# Fitting a two-helix minibinder to a sigma subunit

The surface this binder covers is mostly helical, a stretch of hydrophobic side chains bordered by charged ones. It belongs to RNA polymerase subunit sigma from unclassified Candidatus Omnitrophota, and the sequence shown may be a single domain.

Target: MFGLFKNEESKESFEESLLGHLDSLYNFAYRLTRNREEAEDIVQEASLRGLKSYHRFVEGTNFKAWMFTIVRNIFINGYRKKSREPLKVNYEEAENFISLSGFTGFEEELFSETLQQSLGQLPEELRTTLMLFYVEELPYKEIAEVMKCPIGTVMSRLFMARQCMKKKMVRLAQKEY

Starting binder: MSEEERRRRLRRYLRRQTEYYFSKLLPLFRRAARGELDEEGEEEEEEAFDIFMHFFLKYLALN

Co-folded model of the target and the binder:
């Protein structure tokens, strides 16, 4: 009885929840793939999978984290190998991108783009952990659920990711001396 | 106020905060590179870096 009402009302409830998170889901998928078209494809697929599995979503838990798990699973199963780039190649492309920088008023444009490139060159696990922690502001337990790893692994990945970014920033600061 | 205008104001705010906390980090990074931070200085560096990362990554995600 409850399941029959949930099928129709759950479609509407799912769609309302999804609409509130579409920007976050797209941004998350884009940071995984570094490709706008692939990110759109992943969000569409995740939306369909989420709708089909919404009956398994536990009310009172974090819907955003649940959908991030679906997005990441799609990325791992179908896009991860195609989206990886050599670290050296990304570095050279960042320099070329700088020549197109007329759209921002950020005085540190070269520095900002170099940091963006450094973020994209992190191993996916480290980059994803940073984004879940700082952008999505998930607690460690929910990050662990999304990443399917122990909380201790989340903490060590966050530490390593922060150290990698910090080292790059320190090197950029030293170049002016 | 439209959603687009609100988003533009948020983007501008995040950029300004990112620039401000970067300017705070720069002298700390230079002192760290010279080995001139004590424990209190290292804590200051870590806090400023965490705040910078908050604003910087949110800025990138919005764009």
């Amino acid at each position: 009885m409850f399941g029959l009402f949930k099928n129709e009302e759950s479609k509407e409830s799912f769609e309302e929840s999804l609409l509130g998170h579409l920007d976050s889901l797209y941004n998350f998928a884009y940071r995984l793939t570094r490709n706008r078209e692939e990110a759109e494809d992943i969000v569409q697929e995740a939306s369909l999978r989420g709708l089909k599995s919404y009956h398994r979503f536990v009310e009172g838990t974090n819907f955003k984290a649940w959908m991030f798990t679906i997005v990441r699973n799609i990325f791992i199963n179908g896009y991860r190998k195609k989206s990886r780039e050599p670290l050296k190649v990304n570095y050279e492309e960042a320099e070329n991108f700088i020549s197109l920088s007329g759209f921002t008023g950020f005085e540190e444009e070269l520095f900002s783009e170099t940091l963006q490139q450094s973020l994209g060159q992190l191993p996916e696990e480290l980059r994803t952990t940073l984004m879940l922690f700082y952008v999505e502001e998930l607690p460690y337990k929910e990050i662990a659920e999304v990443m399917k790893c122990p909380i201790g692994t989340v903490m060590s990945r966050l530490f390593m990711a922060r150290q990698c970014m910090k080292k790059k920033m320190v090197r950029l600061a030293q170049k002016e001396y | 106020m439209s959603e687009e205008e609100r988003r533009r104001r948020l983007r501008r705010y995040l950029r300004r905060q990112t620039e401000y906390y970067f300017s705070k980090l720069l002298p700390l990074f230079r002192r760290a590179a010279r080995g001139e931070l004590d424990e209190e200085g290292e804590e200051e560096e870590e806090e400023a870096f965490d705040i910078f990362m908050h604003f910087f990554l949110k800025y990138l995600a919005l764009n």

All structures and binding effects here are computed, and would need experiments to confirm them. Each candidate modifies the baseline, the best design so far, and is compared with it. Residues belong to the binder unless marked as the target's.

## Helix 2 and the edge of the site

Problem: What do F49L and L60I do to the starting design?

Solution: Predicted affinity rises, and both enter the baseline. F49 lies against target R162, M165, K166 and M169, whereas the smaller leucine keeps only K166. I60 preserves the old leucine's contacts. Elsewhere, E45 gains a salt bridge to target K166 while D50 loses one to target R162. These contacts do not clearly explain the gain.

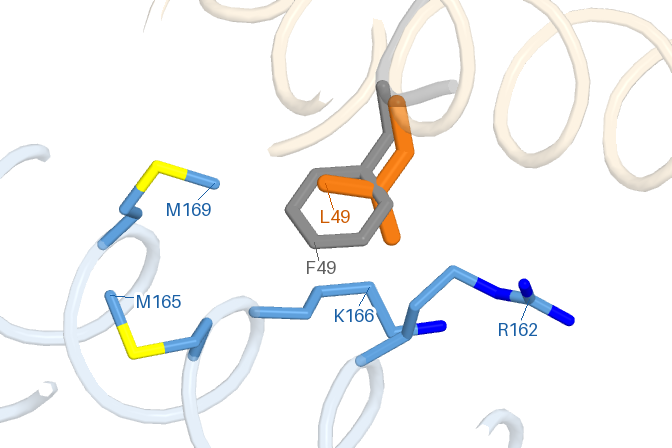
F49L beside target R162, M165, K166 and M169, with the old side chain gray, the new one orange and target residues blue. Only one of the repeated predictions is pictured each time, with dashes for its possible hydrogen bonds; the description keeps to bonds found in a majority of the models.

Problem: How does a candidate with E46K, F56I and Y59W fare?

Solution: It shows a large predicted loss. E46 grazes target R162 and K166, but lysine makes no lasting contact, plausibly because like charges repel. I56 still meets target L115, without an aromatic ring. W59 newly reaches target E108 and S112, while F22 leaves target M169. The blame cannot be assigned to one substitution.

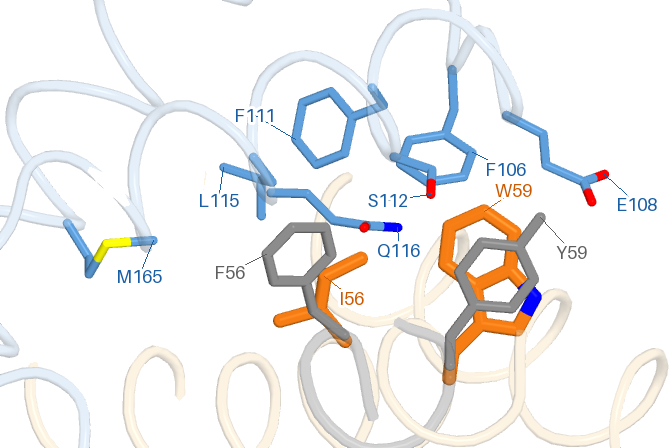
F56I and Y59W near target E108, S112 and L115.

Problem: What follows from R15Q with F56L?

Solution: Predicted affinity falls. Neutral glutamine cannot keep arginine's salt bridge to target E107 and only brushes it. L56 still touches target L115, though perhaps less snugly than a broad ring.

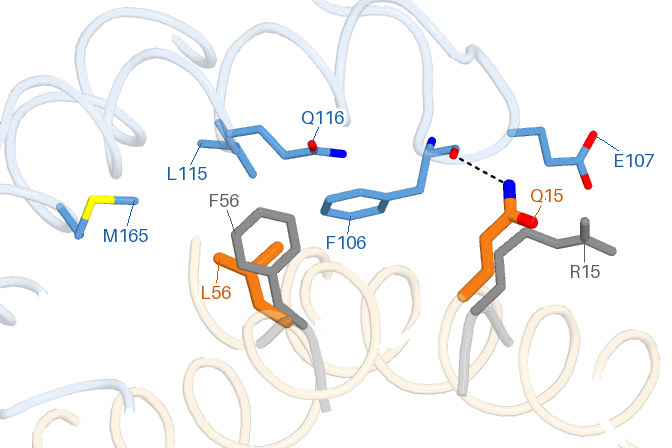
R15Q and F56L near target E107 and L115.

## Around target A173 and Y134

Problem: What is the effect of L26V and H54Y?

Solution: The candidate outperforms the baseline in silico and replaces it. V26 maintains contact with target A173. Where histidine only skims target Y134 and E137, the larger tyrosine rests against both, a plausible source of the gain. R30 also gains a hydrogen bond to the target A173 backbone, L49 reaches target M169, and D50 recovers its salt bridge to target R162.

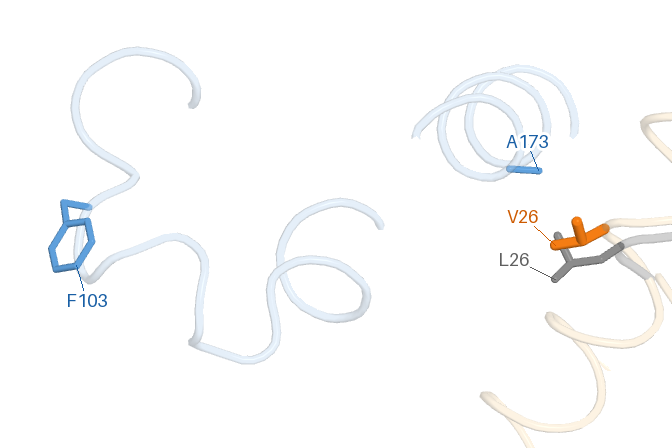
L26V beside target F103 and A173.

Problem: How do F29W, F52L and A61L perform together?

Solution: Predicted affinity is lower. Tryptophan keeps F29's contacts with target M169 and V170 but trades K166 for A173. L52 stays on target M169 and loses L115, while L49 slips off target M169. L61 extends beyond target V135 to R31 and M131, which apparently does not compensate.

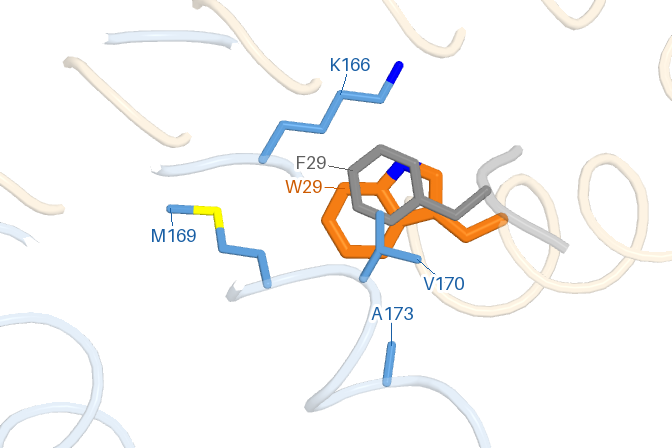
F29W among target K166, M169, V170 and A173.

Problem: What happens with D50F and I60T?

Solution: The pair is inferior by the score. Phenylalanine lies against target F133 and Y134, but cannot reproduce aspartate's hydrogen bond to target Y134 or its salt bridge to R162. T60 keeps isoleucine's contacts, so the lost polar interactions at position 50 are the likelier cause.

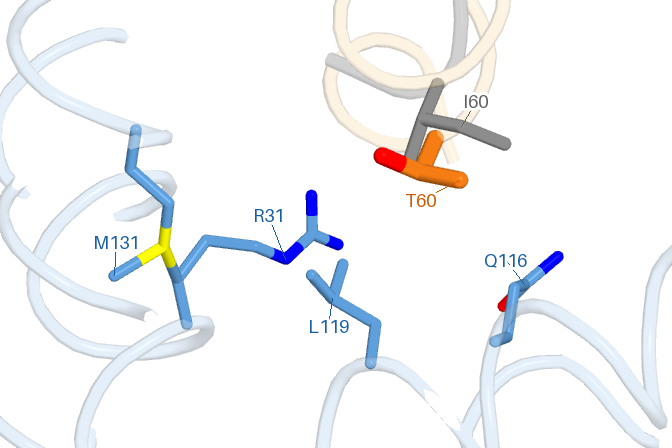
I60T near target R31 and Q116.

Problem: Where do Y54R and F56L take the design?

Solution: They bring a predicted loss. R54 remains on target Y134 but, despite its complementary charge, loses tyrosine's contact with target E137. L56 again touches target L115. Removing either ring could be responsible.

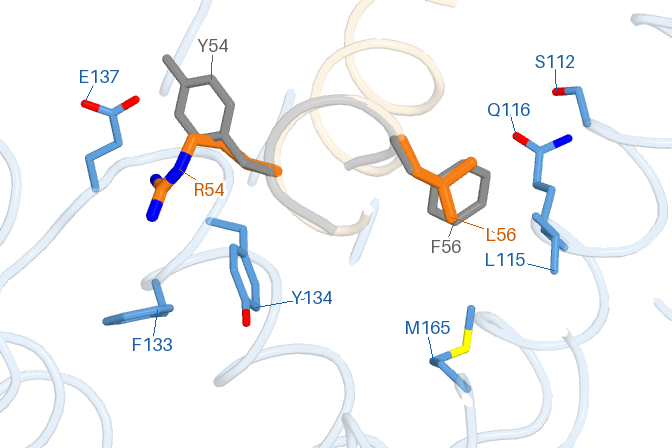
F56L and Y54R near target L115, Y134 and E137.

## Along the target helix bearing M169

Problem: What comes of pairing F29Y with F52V?

Solution: This candidate underperforms in silico. Y29 retains target K166, M169 and V170 and adds A173, while the short V52 keeps target M169 but loses L115. Reduced packing at position 52 may be the cost, although the new hydroxyl at 29 may also suit its largely nonpolar surroundings poorly.

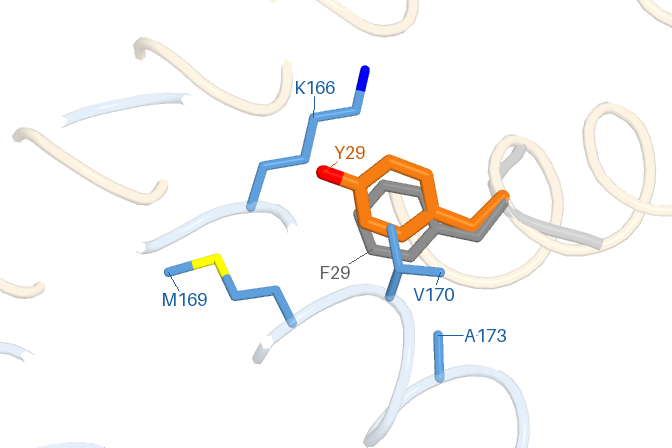
F29Y near target K166, M169, V170 and A173, with the old binder laid onto the new pose.

Problem: How does the design respond to F22W, F29M and E46K?

Solution: Its predicted affinity falls. W22 adds target F106 and F111 but gives up A173. Flexible M29 loses target K166, and K46 forfeits glutamate's salt bridge to target R162, putting a positive charge near a basic patch. L57 also leaves target L130. Together, these changes seem to outweigh tryptophan's wider reach.

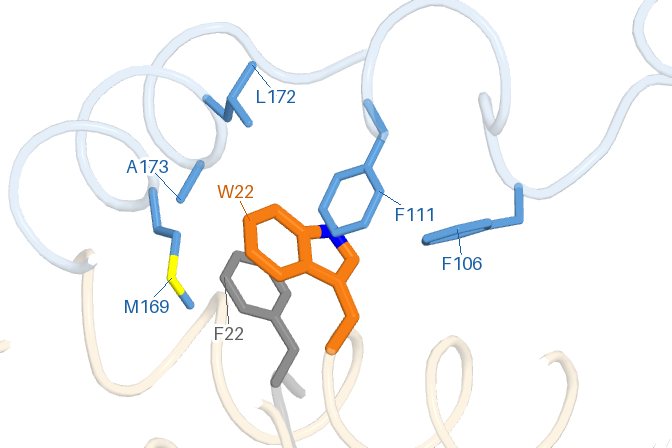
F22W among target F106, F111, M169, L172 and A173.

Problem: What do L49F and I60V change?

Solution: Predicted affinity is about level, so the baseline stays. Phenylalanine adds target R162 to leucine's contacts, but E45 loses its salt bridge to target K166, possibly an even trade. V60 keeps target Q116 and the backbone hydrogen bond to target R31, which it now also leans against.

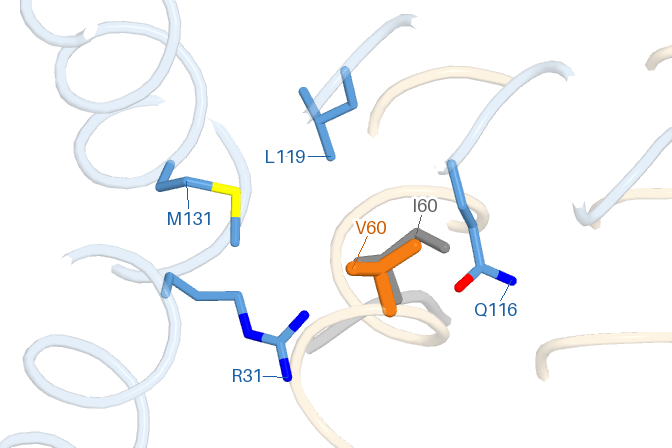
I60V near target R31 and Q116.

Problem: How does a candidate carrying E46I and N63R compare?

Solution: It roughly ties by the score and is not adopted. I46 drops the salt bridge to target R162, the terminal residue 63 moves its glancing contact from target R31 to Q116, and the pose shifts. That salt bridge appears dispensable, suggesting that any penalty from E46K owes more to the added positive charge.

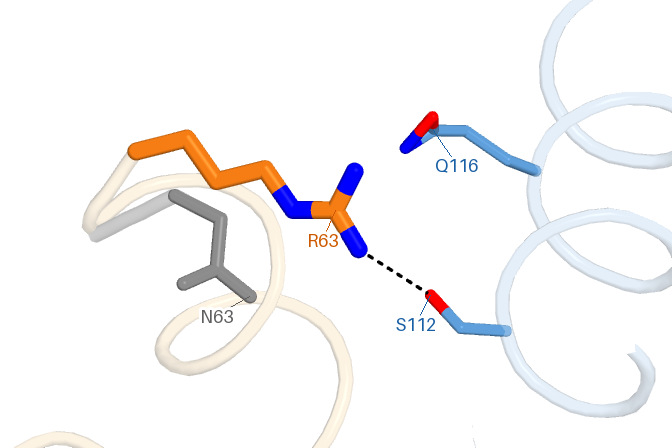
N63R near target S112 and Q116, with the old binder laid onto the new pose.

Problem: What results from F22I, L25F and M53E?

Solution: Predicted affinity is far lower. The binder cannot be placed reliably, so its new contacts are unknown. In the baseline, F22 covers target M169, L172 and A173, L25 skims target M169, and M53 nestles against target L130, Y134 and M165. Burying glutamate in that hydrophobic cluster would probably be costly, though the other substitutions may contribute.

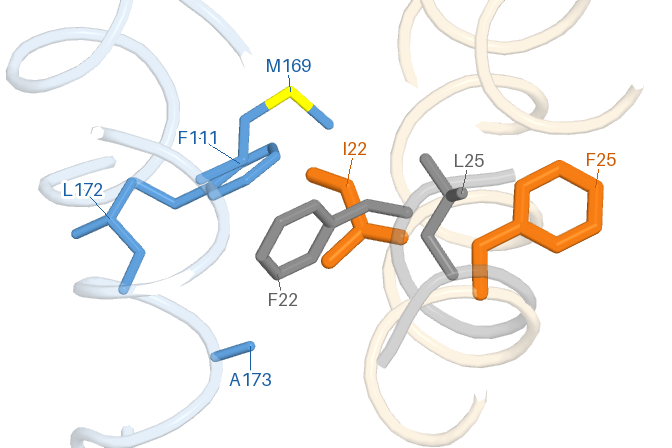
F22I and L25F near target F111, M169, L172 and A173, with the variant laid onto the earlier design's pose.

## The patch around target L115 and L130, and its neighbours

Problem: How do D50E and L57I affect the design?

Solution: The result is a predicted loss. The longer E50 keeps the salt bridge to target R162 but not the hydrogen bond to target Y134. Isoleucine, branching closer to the backbone than leucine, retains target L119 and Y134 but misses L130. K58's hydrogen bond moves along the target backbone from V135 to Y134. Geometry seems to matter here even when chemistry is conserved.

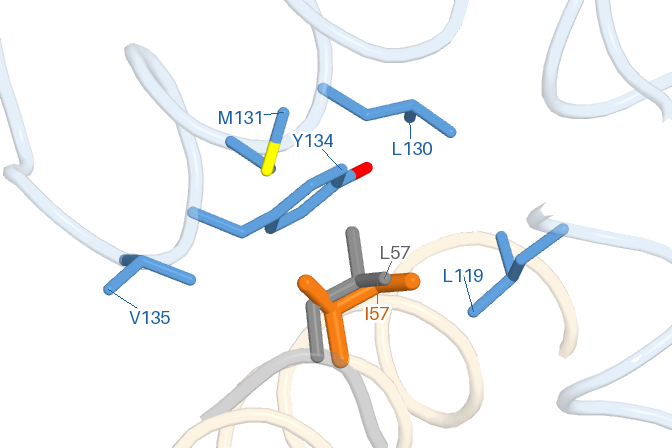
L57I among target L119, L130, M131 and Y134.

Problem: What happens when F29H accompanies Y59F?

Solution: Predicted affinity falls sharply. The smaller, more polar histidine keeps target V170 but loses K166 and M169. Nearby, R30 loses its hydrogen bond to target A173, and L49 exchanges target M169 for R162. Position 59 merely goes from no stable contact to brushing target S112, so position 29 is the stronger suspect.

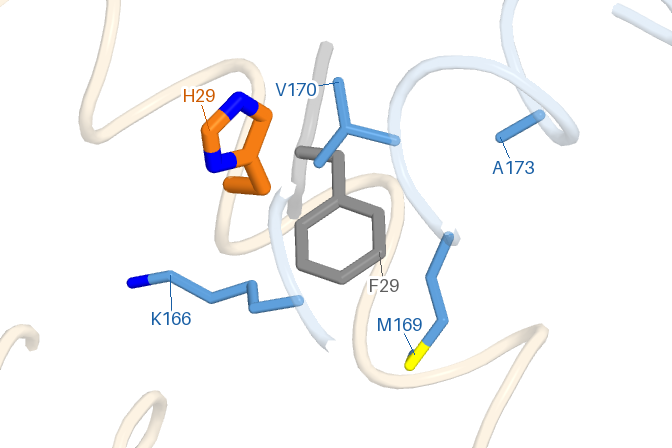
F29H among target K166, M169, V170 and A173.

Problem: What is the combined effect of E19L, S23G and F56Y?

Solution: The candidate is superior by the score and becomes the baseline. The pose shifts, and position 19 moves from target F111 to E107, where a neutral leucine may avoid repulsion between acids. Y56 keeps a ring against target L115, and neither serine nor glycine at 23 makes steady contact. No single substitution can be credited.

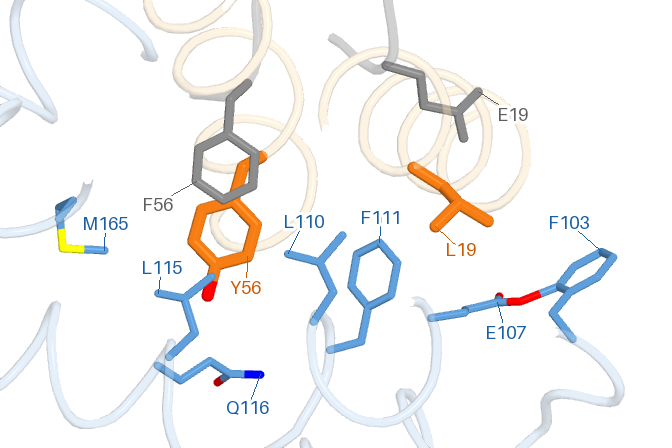
F56Y and E19L near target E107, F111 and L115.

Problem: How do E46D and L57M fare?

Solution: Predicted affinity is essentially unchanged, and neither is carried forward. Methionine matches leucine's contacts with target L119, L130, M131 and Y134, as a flexible hydrophobic chain of similar size might. The shorter D46 loses the salt bridge to target R162, again with little apparent cost.

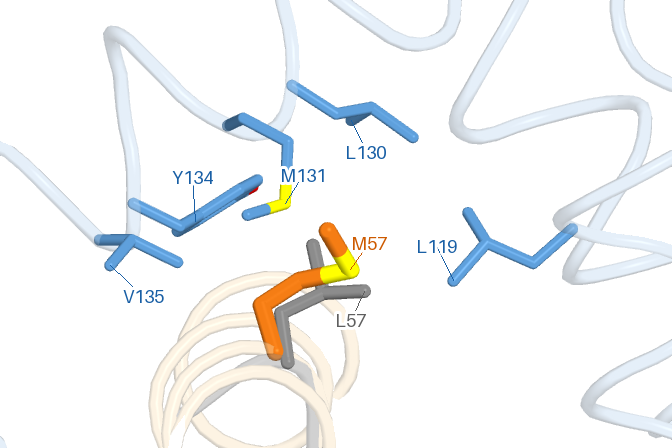
L57M among target L119, L130, M131 and Y134, with the old binder laid onto the new pose.

Problem: What do R15H and L57Y do together?

Solution: They underperform in silico. H15 stays against target E107 and F111, but a hydrogen bond replaces the salt bridge. Y57 keeps target L130 and gains M165 while losing L119, M131 and Y134. The pose shifts, and Y56 leaves target L115 for L110 and L119. Tyrosine may be too bulky for the space leucine fills.

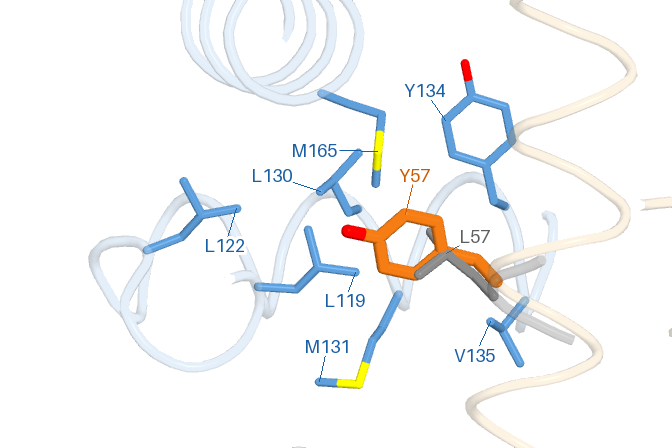
L57Y among target L119, L130, M131, Y134 and M165.

## The whole interface

The best design carries E19L, S23G, L26V, F49L, H54Y, F56Y and L60I. Its predicted affinity is far higher than the starting binder's, and its interface is modelled with confidence.

Final binder: MSEEERRRRLRRYLRRQTLYYFGKLVPLFRRAARGELDEEGEEEEEEALDIFMYFYLKYIALN

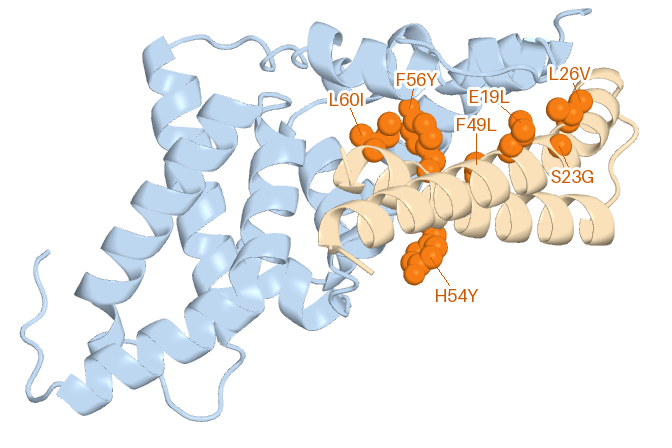
The final complex, with the target pale blue, the binder pale orange and side chains that differ from the start as orange spheres.

The predictions favor a hydrophobic core: F22, F29 and F52 around target M169, M53 against target L130, Y134 and M165, and leucine or methionine at 57. They also favor tyrosine at 54, against target Y134 and E137, and an aromatic ring at 56, on target L115. The preferred polar contacts are R15's salt bridge to target E107 and D50's hydrogen bond to target Y134. Positions 49 and 60 appear to accept some hydrophobic variation, and 46 can do without its salt bridge.

Because substitutions come in groups, these preferences are inferences. The predictions favor avoiding a charge at 53, lysine at 46, replacements for R15, F29 or D50, smaller aliphatic side chains at 52 or 56, and isoleucine or tyrosine at 57.